Designing a minibinder against Pelagibacter FAD synthase

Target, FAD synthase from Pelagibacter: MNSILLIGNFDGIHVGHQKLFKLAKRYKKKFKLKIGVITFEPVPKMYFNKKLKNFRIYNLNQKKFLIQKLGVDFIITKKFDKNFSKIKYFSFIRNILYKKLRPKFIFVSNNFRFGNKREGDVKKLIKSEKDFCYKIINPRPLIFKNRIISSTYIRKLLSKGNLNYANKLL

Starting binder: DRFERIAERVVRKARREVGLSPSDAIQLYRGYLELLRTGVEPTTLTKKQRRLFERYKKRVLREL

Structure prediction before any mutation:
Amino acid sequence: MNSILLIGNFDGIHVGHQKLFKLAKRYKKKFKLKIGVITFEPVPKMYFNKKLKNFRIYNLNQKKFLIQKLGVDFIITKKFDKNFSKIKYFSFIRNILYKKLRPKFIFVSNNFRFGNKREGDVKKLIKSEKDFCYKIINPRPLIFKNRIISSTYIRKLLSKGNLNYANKLL
Amino acid sequence: DRFERIAERVVRKARREVGLSPSDAIQLYRGYLELLRTGVEPTTLTKKQRRLFERYKKRVLREL
Repeated sequence: MNSILLIGNFDGIHVGHQKLFKLAKRYKKKFKLKIGVITFEPVPKMYFNKKLKNFRIYNLNQKKFLIQKLGVDFIITKKFDKNFSKIKYFSFIRNILYKKLRPKFIFVSNNFRFGNKREGDVKKLIKSEKDFCYKIINPRPLIFKNRIISSTYIRKLLSKGNLNYANKLL
Repeated sequence: DRFERIAERVVRKARREVGLSPSDAIQLYRGYLELLRTGVEPTTLTKKQRRLFERYKKRVLREL
């Protein structure tokens, strides 16, 4: 299914995420491919720590709505449960990416981790490009006022009541 | 910017009066900014957030 596939939690759909989606849309036009998103529910950090209340910037329905407005063609919401948390990184690449989805381009952030014990990373994805016929696109993260824009940083701003500053990053 | 100050003041008041999660607070803030800047109400709010948005909307418009 030669597609463009973005993989991540995308909590907040912050400006760093928006940059990644914008680049994916350029690839869609150039290569005439469909754009898909894999995202996770619950967010893996919430799965491992049930005490995280009010952790997410957006709930699942809000996140999916915002992703749809960015012009993606399909969204896969992968349930993050015990069985999925135990899948080895190589099995994720072979069985989910290659056998099921067969993407041509995969867009991830530079700090993306996956697979059991978070052993999968962007380096391992790149190492598998030839074997599984995809290309990784992992642009440099967006920086604002000497900080990498991330959902973690935005959650910190929101916890301190910095609505105006958090909004600038969303 | 005047609209940012209005939205922030109203959301801060709502937080004090009824309590808001960080998520609810930012969603109301962005919703009021959209309303003030464009005249269009937000479409992404949850049922709870929509109720809160409607409850404080008159206050936003009074400060305009």

All structures and changes in binding described here are computational predictions, not measurements.

1. The mutant A25F+Q49F is predicted to bind worse than the starting design. Originally, binder A25 grazes target L163, and binder Q49 hydrogen-bonds to target Q62. Phenylalanine cannot make that bond and may be too bulky at position 25, but the mutant has no reliable pose to show which matters. Neither replacement is kept.

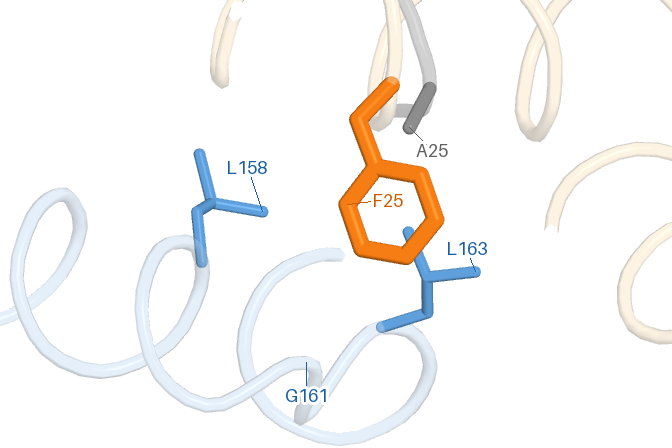
A25F near target L158, G161 and L163, with the old side chain gray, the new one orange and target residues blue. Only one of the repeated predictions is pictured each time, with dashes for its possible hydrogen bonds; the text goes by what most predictions agree on, which may be fewer bonds.

2. Q27D is predicted to be neutral. Binder Q27 rests against target Y58, whereas the shorter aspartate only brushes target Q62. Binder S21, P22 and S23 lose contacts, while binder E4 and E8 gain them around target L163 and N164, so the changes may cancel. The starting design stays.

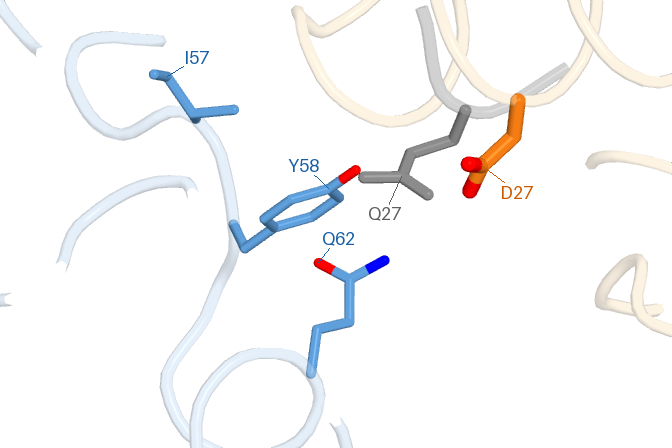
Q27D beside target I57, Y58 and Q62.

3. R15I+A25I comes out ahead in the prediction. Binder position 15 touches the target only lightly with either side chain. In helix 2, however, binder I25 packs against target L158 and L163, where alanine scarcely reached L163. Covering these leucines with a larger hydrophobic group plausibly helps, though neither replacement is tested alone. Both are carried forward.

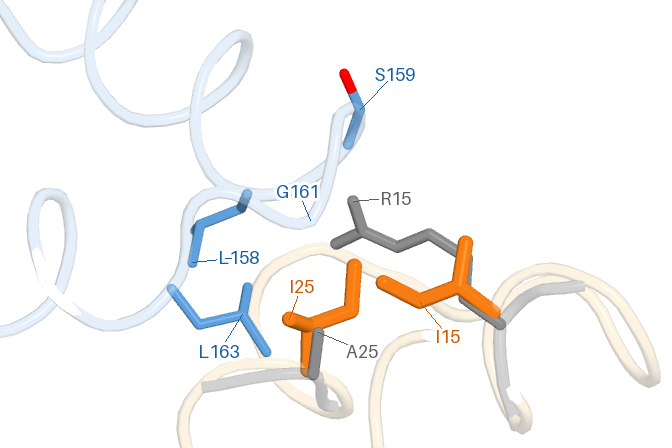
R15I+A25I with target L158, S159, G161 and L163, the old binder laid onto the new pose.

4. With I15Y+S21L, computed binding goes down sharply. In the best design so far, binder I15 skims target L158, S159 and G161, and the binder's loop residue S21 lies against target N54. Larger side chains may crowd these sites, but the mutant cannot be placed with confidence and is dropped.

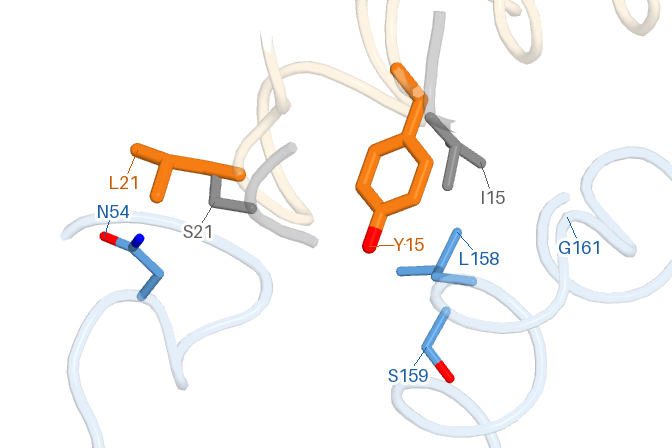
I15Y+S21L among target N54, L158, S159 and G161.

5. P22R is predicted to be strongly deleterious. Binder P22, at the start of helix 2, sits against target F55 and I57. Arginine instead hydrogen-bonds to target S159 and the backbone of N54, F55 and R155, and leans on R155 and L158. These added contacts do not explain the loss; perhaps proline's rigid, nonpolar ring matters more. P22 stays.

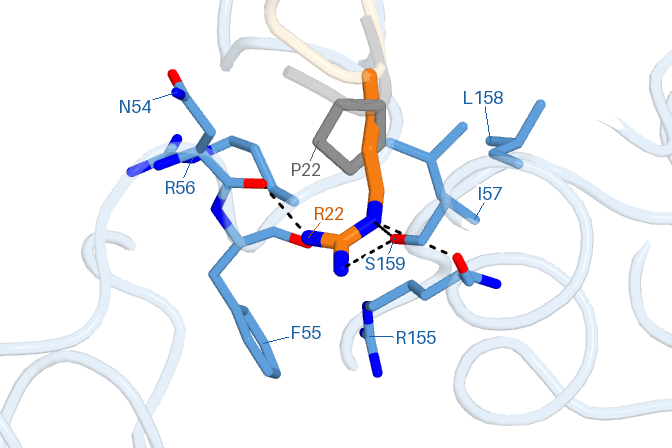
P22R with target N54, F55, I57, R155, L158 and S159.

6. P22V+I26T falls far behind in the prediction and yields no dependable pose. It alters both the binder's proline and its I26, which lies against target L158, N167 and L170. A hydroxyl would probably suit those leucines poorly, but its effect cannot be separated from the loss of proline. Both are discarded.

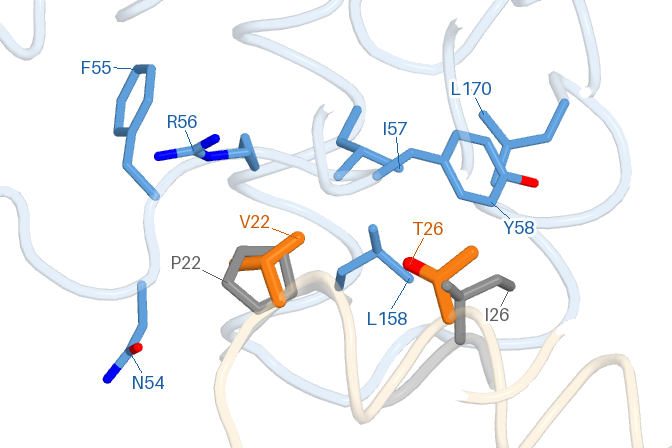
P22V+I26T near target F55, I57, Y58, L158 and L170.

7. I15K is predicted to bind worse. Where isoleucine made only glancing contact, lysine lies along target S159 and hydrogen-bonds to its backbone, while binder P22 loses its packing on target I57. That loss, or the cost of partly burying a charge, may outweigh the new bond. I15 is retained.

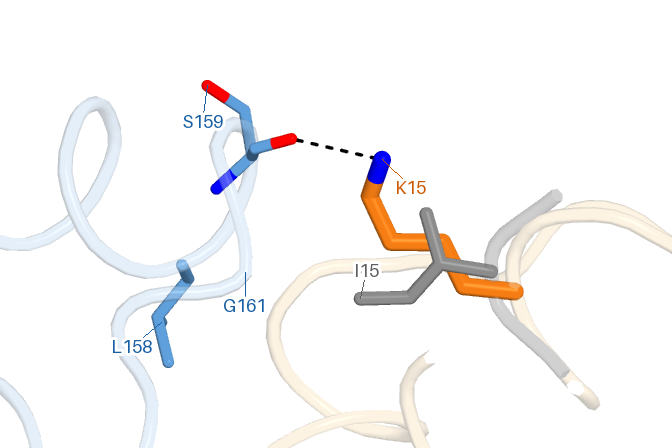
I15K beside target L158, S159 and G161.

8. R12M+L33V sends computed binding far down. Binder R12 rests on target G161 and hydrogen-bonds to its backbone, while binder L33 just reaches target N167. Methionine cannot donate that bond, a possible cause, although the pose is uncertain and L33V may contribute. The pair is not kept.

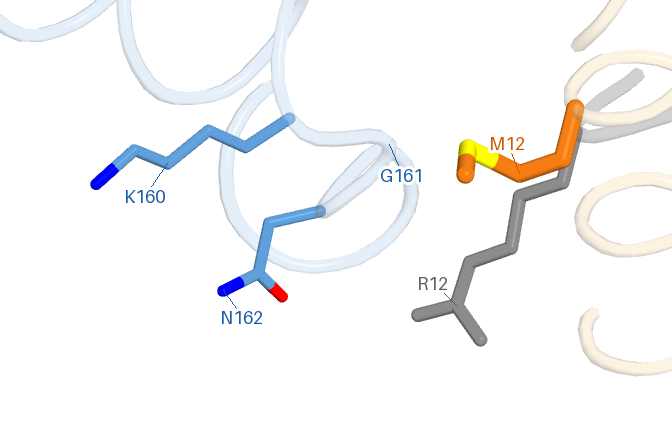
R12M next to target K160, G161 and N162.

9. E8Q+P22N comes out behind in the prediction. Binder Q8 preserves glutamate's hydrogen bonds to the backbone of target L163 and N164. Binder N22 trades proline's packing on target F55 and I57 for contact with L158 and bonds to the backbone of N54 and F55. The resemblance to P22R suggests, without proving, that this trade is unfavorable. Neither replacement is adopted.

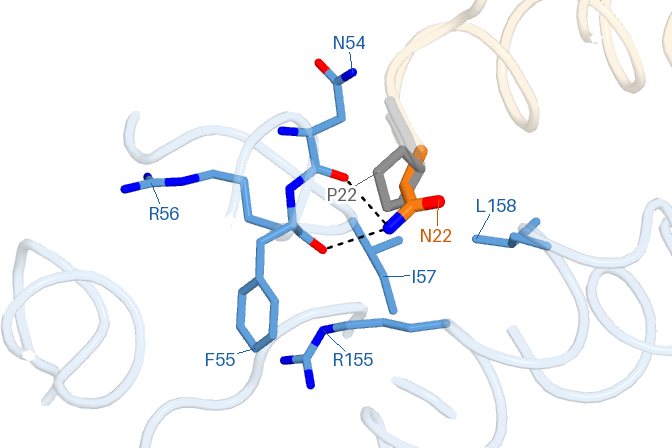
P22N with target N54, F55, I57 and L158.

10. I25Y+Q27L is predicted to bind much worse. Binder I25 fits against target L158 and L163, and binder Q27 now only brushes target Y58 and Q62. No trustworthy pose emerges, as with the mutant containing A25F, so an aromatic ring may be too large here, though neither ring is tested alone. The mutant is set aside.

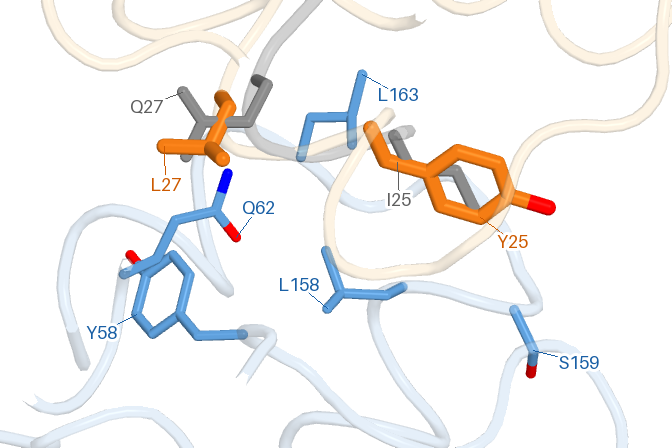
I25Y+Q27L near target Y58, Q62, L158 and L163.

11. For Q27D+R30G, computed binding goes down steeply, and the pose is unresolved. Binder R30 hydrogen-bonds to target Y58 and N167 and packs against N167. Glycine removes that side chain and tends to loosen helices. Since Q27D alone was neutral in the starting design, R30G is the likelier cause. Both are dropped.

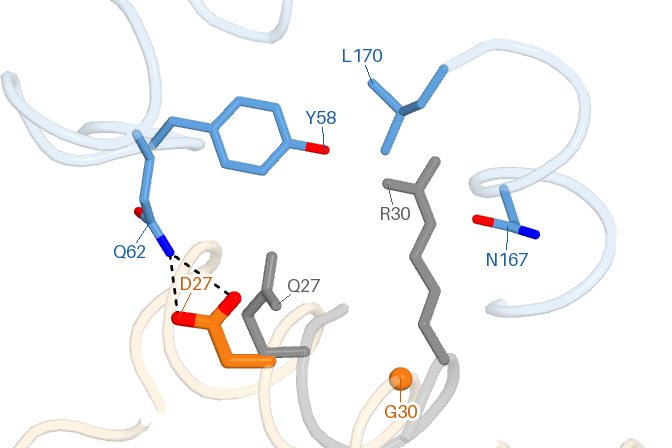
Q27D+R30G with target Y58, Q62, N167 and L170.

12. Q27K+R30Y is predicted to be highly deleterious. Tyrosine may be unable to reproduce the bridge that binder R30 makes between target Y58 and N167. With no reliable pose, and with lysine introduced at the same time, this remains an inference. The best design so far is unchanged.

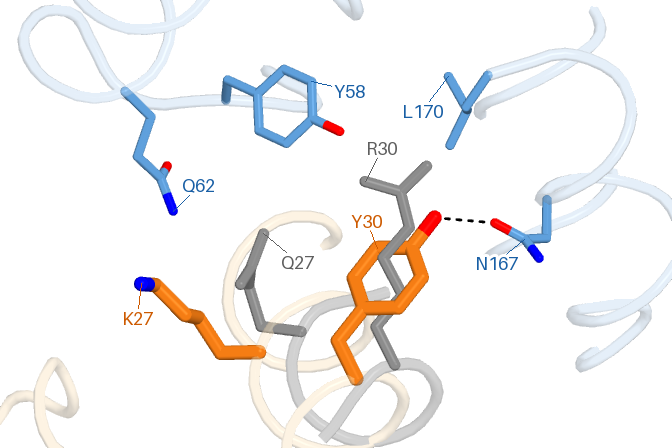
Q27K+R30Y beside target Y58, Q62, N167 and L170.

13. E8V lowers computed binding. From helix 1, binder E8 hydrogen-bonds to the backbone of target L163 and N164 and packs against L163. Valine, short and nonpolar, merely grazes target G161 and L163, and binder I25 also loses its hold on L163. Reaching this backbone appears to take a long polar side chain, and E8 stays.

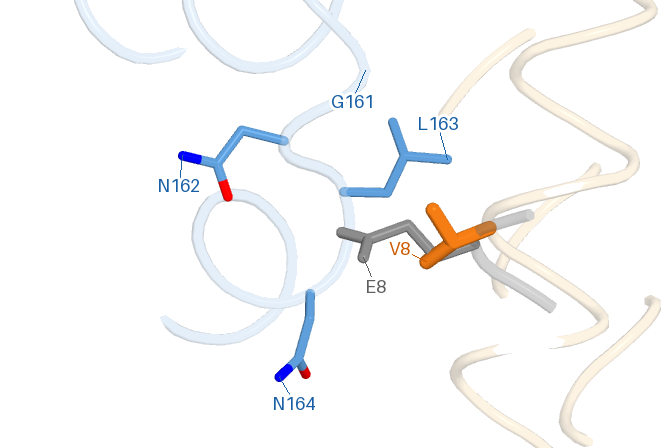
E8V next to target G161, N162, L163 and N164.

14. F3Y+E4A is predicted to be beneficial. Binder position 3 has no lasting contact with the target before or after, and position 4 only skims target N164 in both forms. The contacts therefore do not explain the gain, though alanine's preference for helices might steady helix 1. Both replacements join the best design so far.

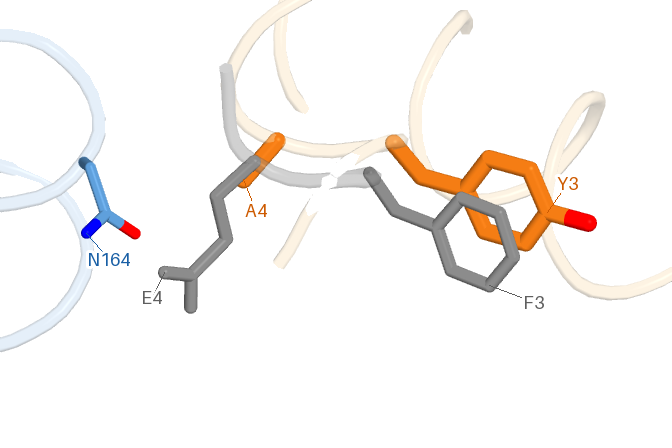
F3Y+E4A shown with target N164.

15. R30L comes out behind in the prediction. Leucine gives up arginine's hydrogen bonds to target Y58 and N167 and hardly reaches N167, while binder I26 loses its packing on that same residue. Because leucine suits helices well, lost contacts seem a likelier cause than a weakened helix. R30 is retained.

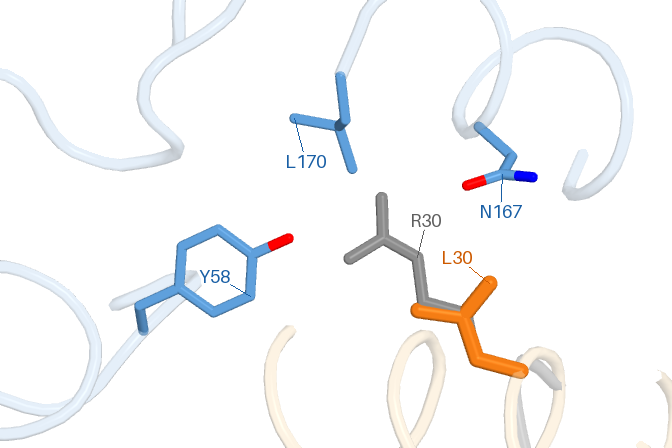
R30L near target Y58, N167 and L170.

16. With I26L, computed binding goes up. Both isomers pack against target L158 and L170, but leucine exchanges contact with target N167 for contact with Y58. Branching farther from the backbone apparently lets it meet the aromatic ring, a better partner for a hydrocarbon than a polar amide. The replacement is kept.

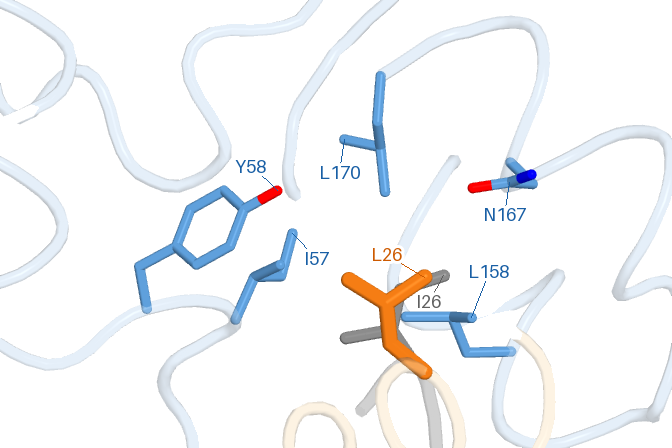
I26L among target Y58, L158, N167 and L170.

17. R30I is predicted to bind worse. Isoleucine makes only faint contact with target N167 and cannot form arginine's hydrogen bonds to it or to target Y58. As with leucine, hydrophobic bulk seems no substitute for reach and a polar tip, so R30 stays.

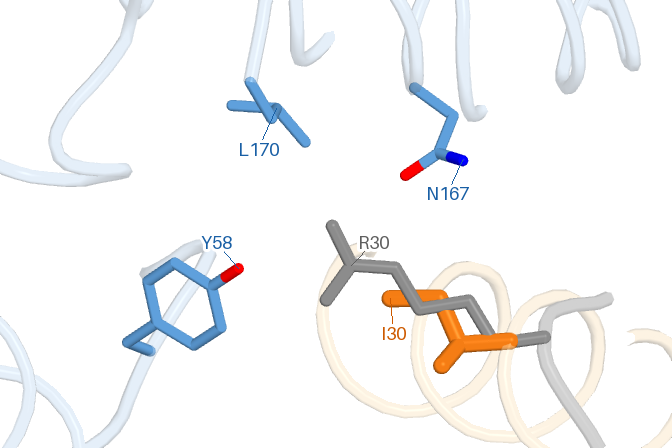
R30I beside target Y58, N167 and L170.

The best design overall is mutant 16, which carries F3Y+E4A+R15I+A25I+I26L. It is predicted to bind far better than the starting design, with a confidently modelled interface.

Final binder: DRYARIAERVVRKAIREVGLSPSDILQLYRGYLELLRTGVEPTTLTKKQRRLFERYKKRVLREL

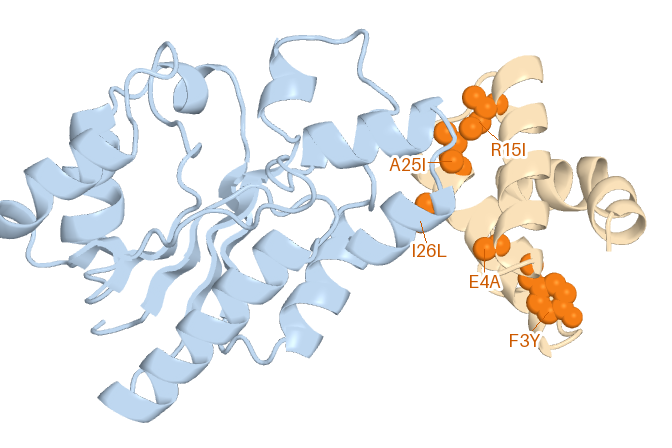
The whole final complex, with the target pale blue, the binder pale orange and the side chains that differ from the start as orange spheres.

The predictions favor a binder that covers target L158, L163 and L170 with hydrophobic side chains. Medium-sized aliphatic residues suit the center: binder I25 spans target L158 and L163, and leucine at position 26 also reaches target Y58. Binder V11 and Y29 pack against target L163 too, but are never varied. At position 22, proline against target F55 and I57 is preferred, even over side chains that add hydrogen bonds.

Around this center, the predictions favor long polar side chains: binder E8 for the backbone of target L163 and N164, binder R30 for target Y58 and N167, and, less certainly, binder R12 for the backbone of target G161. They disfavor aliphatic residues at binder positions 8 and 30, lysine at 15 and arginine at 22. Aromatic rings at 25 and threonine at 26 also look best avoided, though that evidence comes only from paired replacements.